# Tuning a nanobody against a lipoyl-binding domain

The target is a lipoyl-binding domain-containing protein from Pseudomonadota.

Target sequence: MSEIRIPEDCWDDDSEGAISTWYFDDGDKVESGDVVCEVMNEKVSTEITAPASGLLKIAVPAETPVKKGAVIASVSS

Starting nanobody, numbered sequentially along the chain: QLQLVESGGGLVQAGGSMRLSCAASRNILLDVTGWHRQAPGKQRELVAKIFLRSPDYADSVKGRFTISRDNTKNTVYLQMNSLKVEDTAVYYCAAYDLRDNVWYWGQGTQVTVSS

Modelled complex:
């Protein structure tokens, strides 16, 4: 099981952001390196990739406030 | 398409209070939403904005105005206290959609502060 986190360096301050779009549904199969979502704060947006292949389990839905470093999903084989 | 509808404007005495409301036709969580105003002969200026839970204010209104948002009603509010004659303007609700970089504007509501 591999966790998917918002990287600590996604933006320069400690402001909250949100997932703007999930590109897969909960339970979908993903491959390592797939872009699974886009995260943003007021200034920047960043694509997040799957760290491993397996089934995606979404923990944080889109349009929910999140801080950097938060676990937003996991991948299980 | 996002529609924004302001309400709550009108005439108020200096030192008084007024609350503006802006109802959105969809979820505005991923929008930078807020209020701009334009007095006669002046440029439109930002008054207050909010993204997620982080408000920002123009210096001229800090401590007097409070922006808030009710996400269950898709509504943004501006509480205006200690009103001054120089606050007289048309107030516009605005939303900037960060996903597609498009501005949406309401029709504006007149606020008139009498001395």
């Amino acid at each position: 099981m591999s966790e998917i986190r918002i990287p600590e360096d996604c933006w320069d301050d400690d402001s909250e952001g949100a997932i703007s779009t999930w590109y897969f549904d909960d339970g979908d199969k993903v491959e390592s390196g797939d872009v699974v979502c886009e995260v943003m704060n007021e200034k920047v947006s960043t694509e997040i990739t799957a760290p491993a292949s397996g089934l995606l389990k979404i923990a944080v839905p889109a349009e929910t406030p999140v801080k950097k470093g938060a676990v937003i999903a996991s991948v299980s084989s | 398409q996002l529609q924004l509808v302001e309400s709550g404007g009108g005439l108020v005495q200096a030192g008084g209070s007024m609350r503006l409301s802006c109802a959105a036709s969809r979820n505005i969580l991923l929008d930078v939403t807020g209020w701009h105003r334009q007095a006669p002969g002046k440029q439109r200026e930002l008054v207050a904005k909010i993204f997620l839970r982080s408000p920002d204010y123009a210096d001229s209104v800090k401590g007097r105005f409070t922006i808030s948002r009710d996400n269950t009603k898709n509504t943004v509010y501006l509480q205006m206290n200690s009103l001054k004659v120089e606050d007289t303007a048309v107030y516009y609700c605005a939303a900037y959609d960060l996903r597609d970089n498009v501005w949406y504007w309401g029709q504006g509501t007149q606020v008139t502060v009498s001395s």

Every structure and binding outcome here is computed rather than measured.

## Binder position 96 and the loops facing target E16 and S20

Does Y96H make the binder less sticky toward the target?

Result: No, it is predicted to become stickier, and this mutant becomes the current lead. Neither tyrosine nor the smaller histidine at this CDR3 position keeps a lasting contact with the target, so the contacts do not explain the gain.

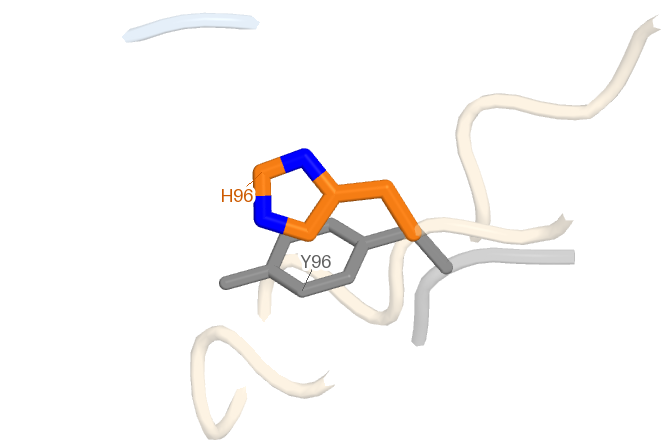
Y96H, with the old side chain gray and the new one orange; target residues, blue in close-ups, are too distant to appear here. Each close-up shows one of several predicted models, with close polar atoms joined by dashes; some don't hold up in repeat predictions, and the text doesn't count them.

How does binding shift, if at all, with R53W in CDR2?

Result: Predicted binding shifts sharply downward. In the current lead, R53 forms a salt bridge with target E16 and rests against target P65, whereas the mutant cannot be placed reliably on the target. Tryptophan has no charge to pair with glutamate, and its broad ring may fit poorly here.

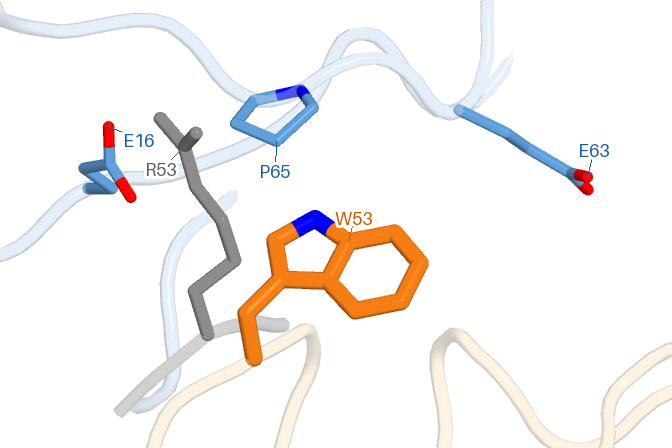
R53W with target E16, E63 and P65.

True or false: the L30I + V32Y mutant and the current lead bind about equally?

Result: False; the mutant is predicted to bind far worse, with no dependable binding position. In the current lead's CDR1, L30 nestles against target S20, M40 and E63, and V32 touches target E42. Altered branching at 30 or a bulky ring at 32 could spoil the fit, but this pair cannot separate the two.

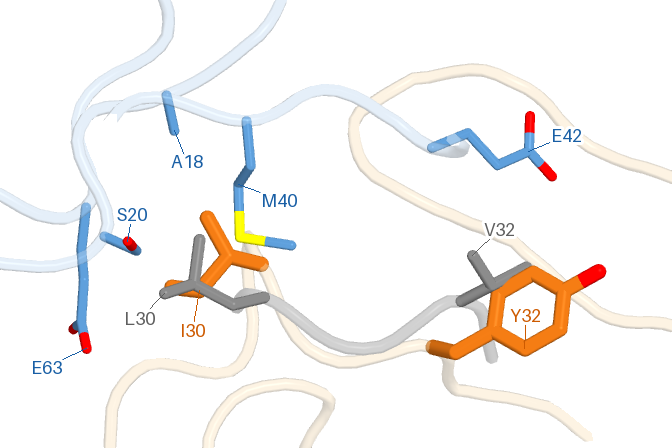
L30I + V32Y with target A18, S20, M40, E42 and E63.

What effect does R53G + W103E have on affinity?

Result: Computed affinity decreases greatly. Glycine has no side chain to reach target E16 or P65, and binder L98 also loses its contact with target M40. Position 103 in CDR3 has no lasting target contact before or after. The missing arginine is a plausible cause, though W103E may harm the binder indirectly.

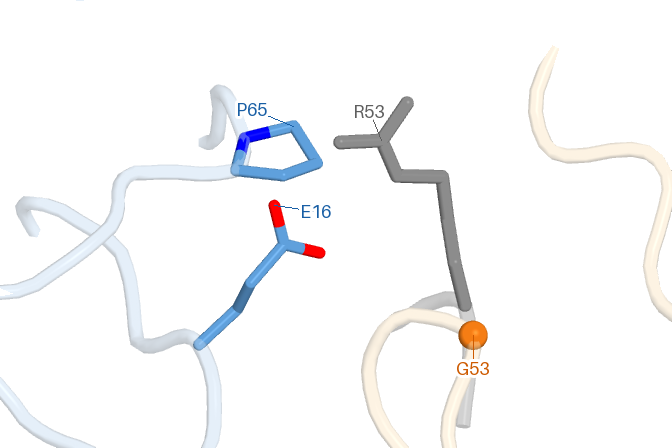
R53G with target E16 and P65.

Where does the R53E mutant stand relative to the current lead?

Result: Behind it in predicted binding. Glutamate still leans on target P65, but puts a negative charge beside target E16, where the salt bridge was. Binder N27 gains a hydrogen bond to target E63, apparently too little to offset trading attraction for repulsion.

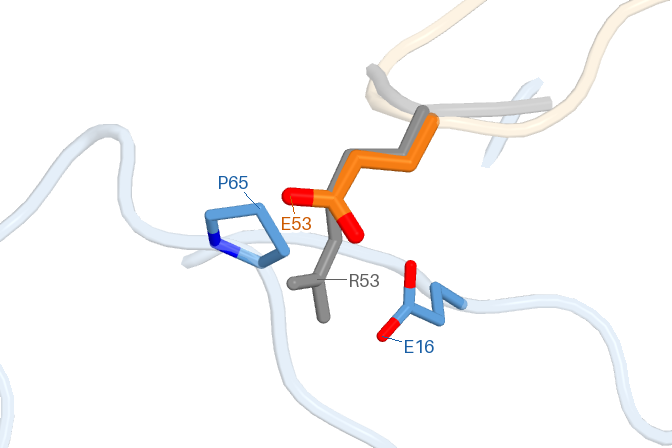
R53E with target E16 and P65.

Does the L30D mutant lose affinity for the target?

Result: Yes, much of its predicted affinity is lost, and no convincing bound arrangement emerges. Leucine offers a nonpolar surface to target S20, M40 and E63. Aspartate is shorter and charged, so it probably covers the methionine poorly and is repelled by the glutamate.

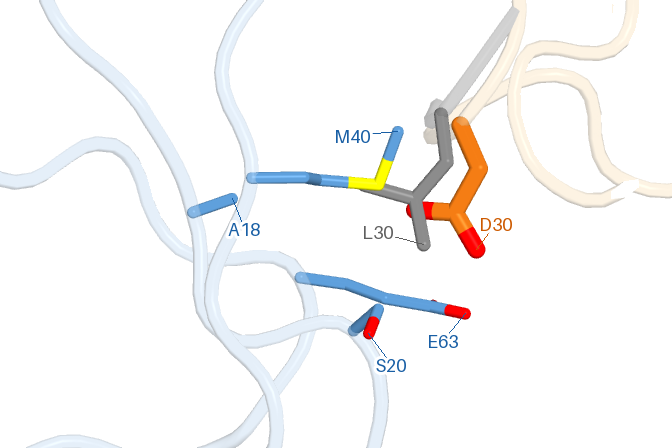
L30D, overlaid on the earlier design's pose, with target A18, S20, M40 and E63.

## The loops around target M40, E63 and P65

Is the binder less sticky with L98A in CDR3?

Result: No, it is predicted to be far stickier, and L98A joins Y96H in the current lead. L98 lies against target M40 and E42, while A98 touches target K43 instead. Binder R99 now reaches target M40, although binder L52 loses contact with target E16. The smaller side chain may give CDR3 room to settle more favorably.

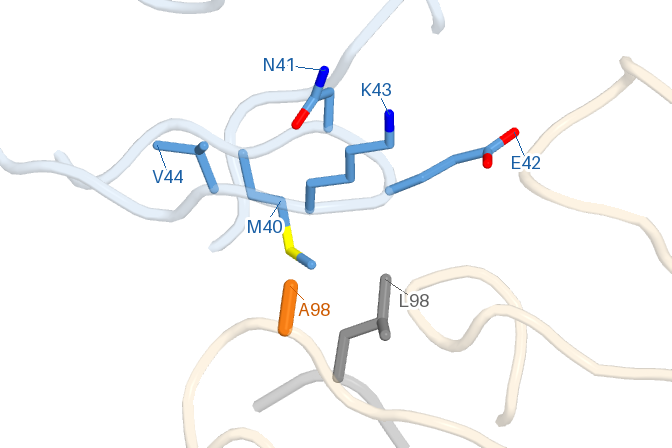
L98A with target M40, N41, E42, K43 and V44.

Which way, if any, does binding shift with L29F + R99Y?

Result: Steeply downward in the prediction. L29 in CDR1 rests on target E63, and R99 in CDR3 on target M40 and S45, but neither aromatic replacement holds a contact. The binder moves, parting its L52 from target P65 and its A98 from target K43. Either ring could be responsible.

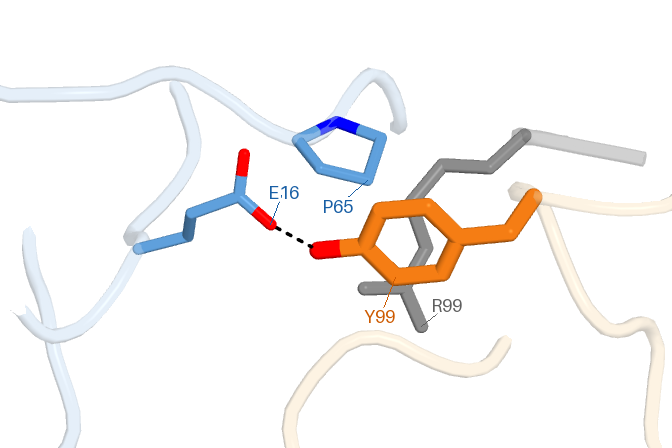
R99Y, with the old binder overlaid on the new pose, and target E16 and P65.

The L52D mutant binds about as well as the current lead: true or false?

Result: False; its modelled binding is far worse, and its placement on the target is uncertain. L52 in CDR2 covers target G17, A18 and P65, a small, largely nonpolar patch. Aspartate would probably have to shed water there without finding a positive partner.

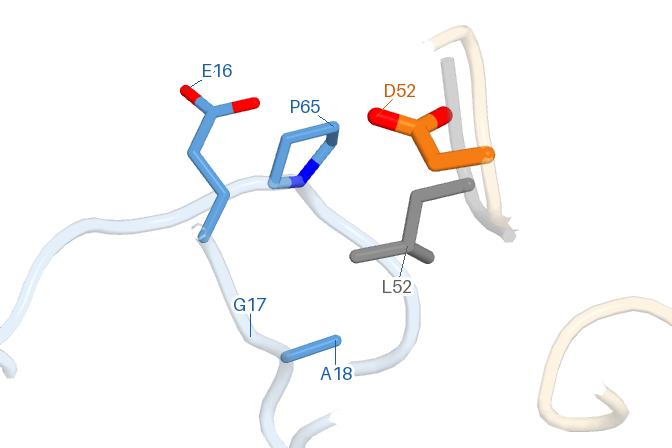
L52D, overlaid on the earlier design's pose, with target E16, G17, A18 and P65.

How does R99E affect affinity for the target?

Result: Expected affinity decreases sharply. Arginine lies along target M40 and S45, while glutamate keeps no stable contact. Binder A98 also loses target K43, though binder F51 gains target M40. Glutamate may be too short for this surface, and its charge may suit the acidic target poorly.

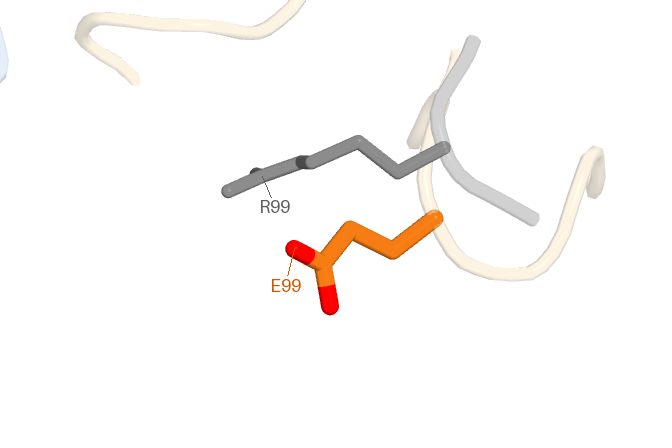
R99E, with the old binder overlaid on the new pose and no target residue near enough to draw.

Where does L29Y + D31F place the binder relative to the current lead?

Result: Ahead in predicted binding, so both CDR1 changes are carried forward. Y29 rests against target E63 as leucine did, and position 31 has no persistent target contact as either aspartate or phenylalanine. Removing a negative charge near an acidic target might help, but the contacts do not explain the gain, and neither change can be credited alone.

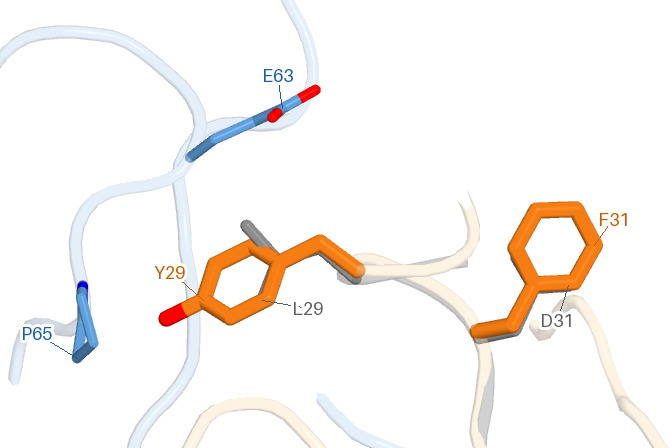
L29Y + D31F with target E63 and P65.

Does the binder lose affinity with V32T + R99L?

Result: Yes, the predicted loss is large. T32 keeps valine's contact with target E42 and adds a hydrogen bond to it, while L99 retains target M40 but loses target S45. Losing arginine's reach would fit the other changes at 99, although the polar threonine could also carry a cost.

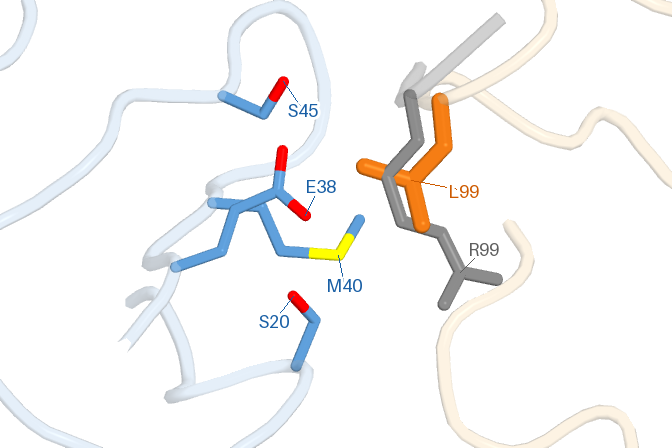
R99L with target S20, E38, M40 and S45.

## The CDR2 contact surface and binder position 30

Does F51S + R53Y leave the binder less sticky?

Result: Yes, it is predicted to be much less sticky, with no trustworthy fit to the target. In the current lead, F51 presses against target M40, N41 and E42, and R53 pairs with target E16 and touches target P65. The mutant removes both a broad packing surface and a positive charge, and their separate costs are unknown.

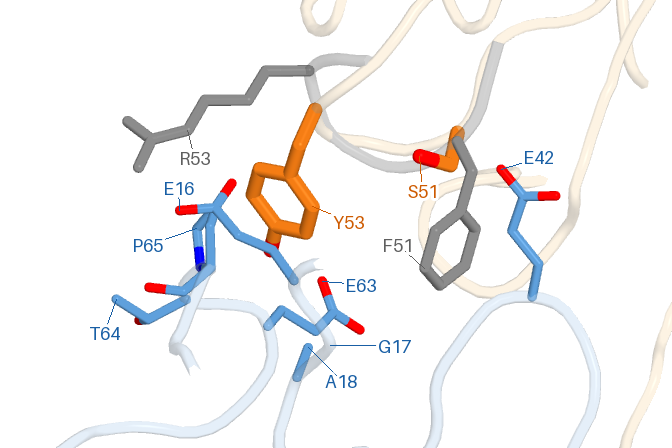
F51S + R53Y, overlaid on the earlier design's pose, with target E16, G17, A18, E42, E63, T64 and P65.

Does binding shift with R53K, and in which direction?

Result: Computed binding shifts downward. Lysine keeps the positive charge, yet holds neither the salt bridge to target E16 nor the contact with target P65. Charge alone therefore seems insufficient, and arginine's longer reach and flat guanidinium group probably matter.

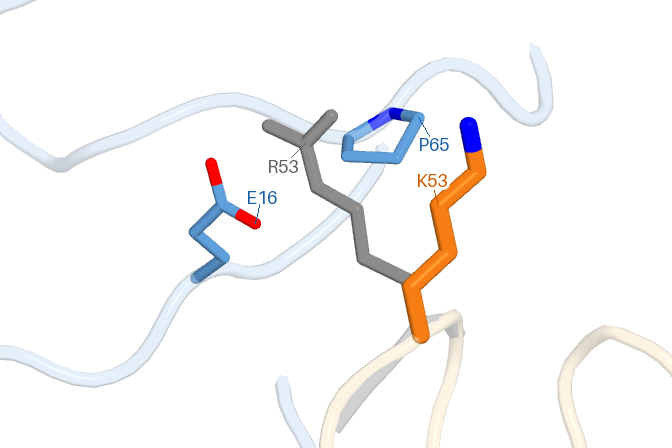
R53K with target E16 and P65.

True or false: with L30I alone, binding about equals that of the current lead?

Result: False; it is predicted to be far worse. Isoleucine keeps target S20 and M40 but loses target E63. Binder Y29 gains a hydrogen bond to that glutamate's backbone, while binder L52 loses target P65. Branching closer to the backbone seems to upset a close fit, which may also account for the earlier L30I + V32Y result.

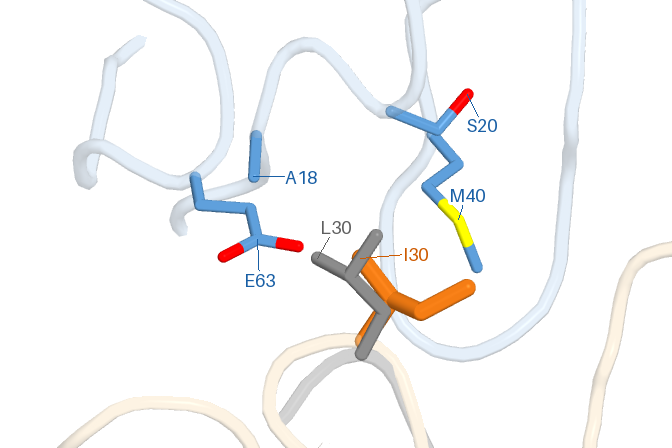
L30I with target A18, S20, M40 and E63.

What does F51R do to affinity?

Result: Modelled affinity decreases greatly, and the mutant has no well-defined place on the target. Phenylalanine lies against target M40, N41 and E42. Although arginine could in principle pair with that glutamate, the site appears to favor a nonpolar ring over a flexible, charged chain.

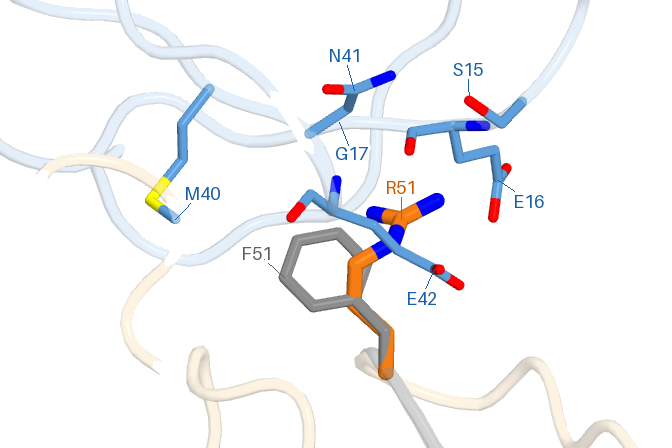
F51R, overlaid on the earlier design's pose, with target S15, E16, G17, M40, N41 and E42.

## The whole interface

The best design overall carries L29Y + D31F + Y96H + L98A. It is predicted to bind far better than the starting nanobody, and its interface is modelled with confidence.

Final sequence: QLQLVESGGGLVQAGGSMRLSCAASRNIYLFVTGWHRQAPGKQRELVAKIFLRSPDYADSVKGRFTISRDNTKNTVYLQMNSLKVEDTAVYYCAAHDARDNVWYWGQGTQVTVSS

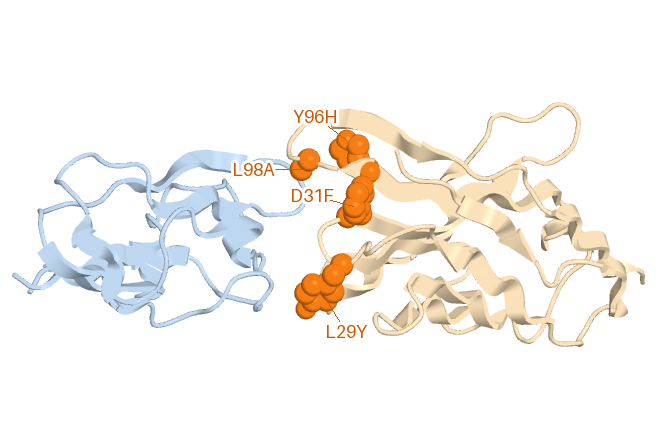
The final complex, with the target pale blue, the binder pale orange and the side chains that differ from the start as orange spheres.

What does this target want from a binder?

The predictions favor closely fitting nonpolar side chains: L30 against target S20, M40 and E63, F51 against target M40, N41 and E42, and L52 over target G17, A18 and P65. They also favor two arginines, R53 to pair with target E16 and R99 to lie along target M40 and S45, with a small alanine at neighboring position 98.

Binder K49 forms a salt bridge with target E42 and binder V32 touches the same residue, but K49 is never varied and V32 never alone. Histidine at 96 and the aromatic pair at 29 and 31 are favored for reasons the contacts leave open.

The predictions argue against acidic residues at binder positions 30, 52, 53 and 99, and against arginine at 51. Even the conservative L30I and R53K lower predicted binding, so side-chain shape appears to matter alongside charge and hydrophobicity.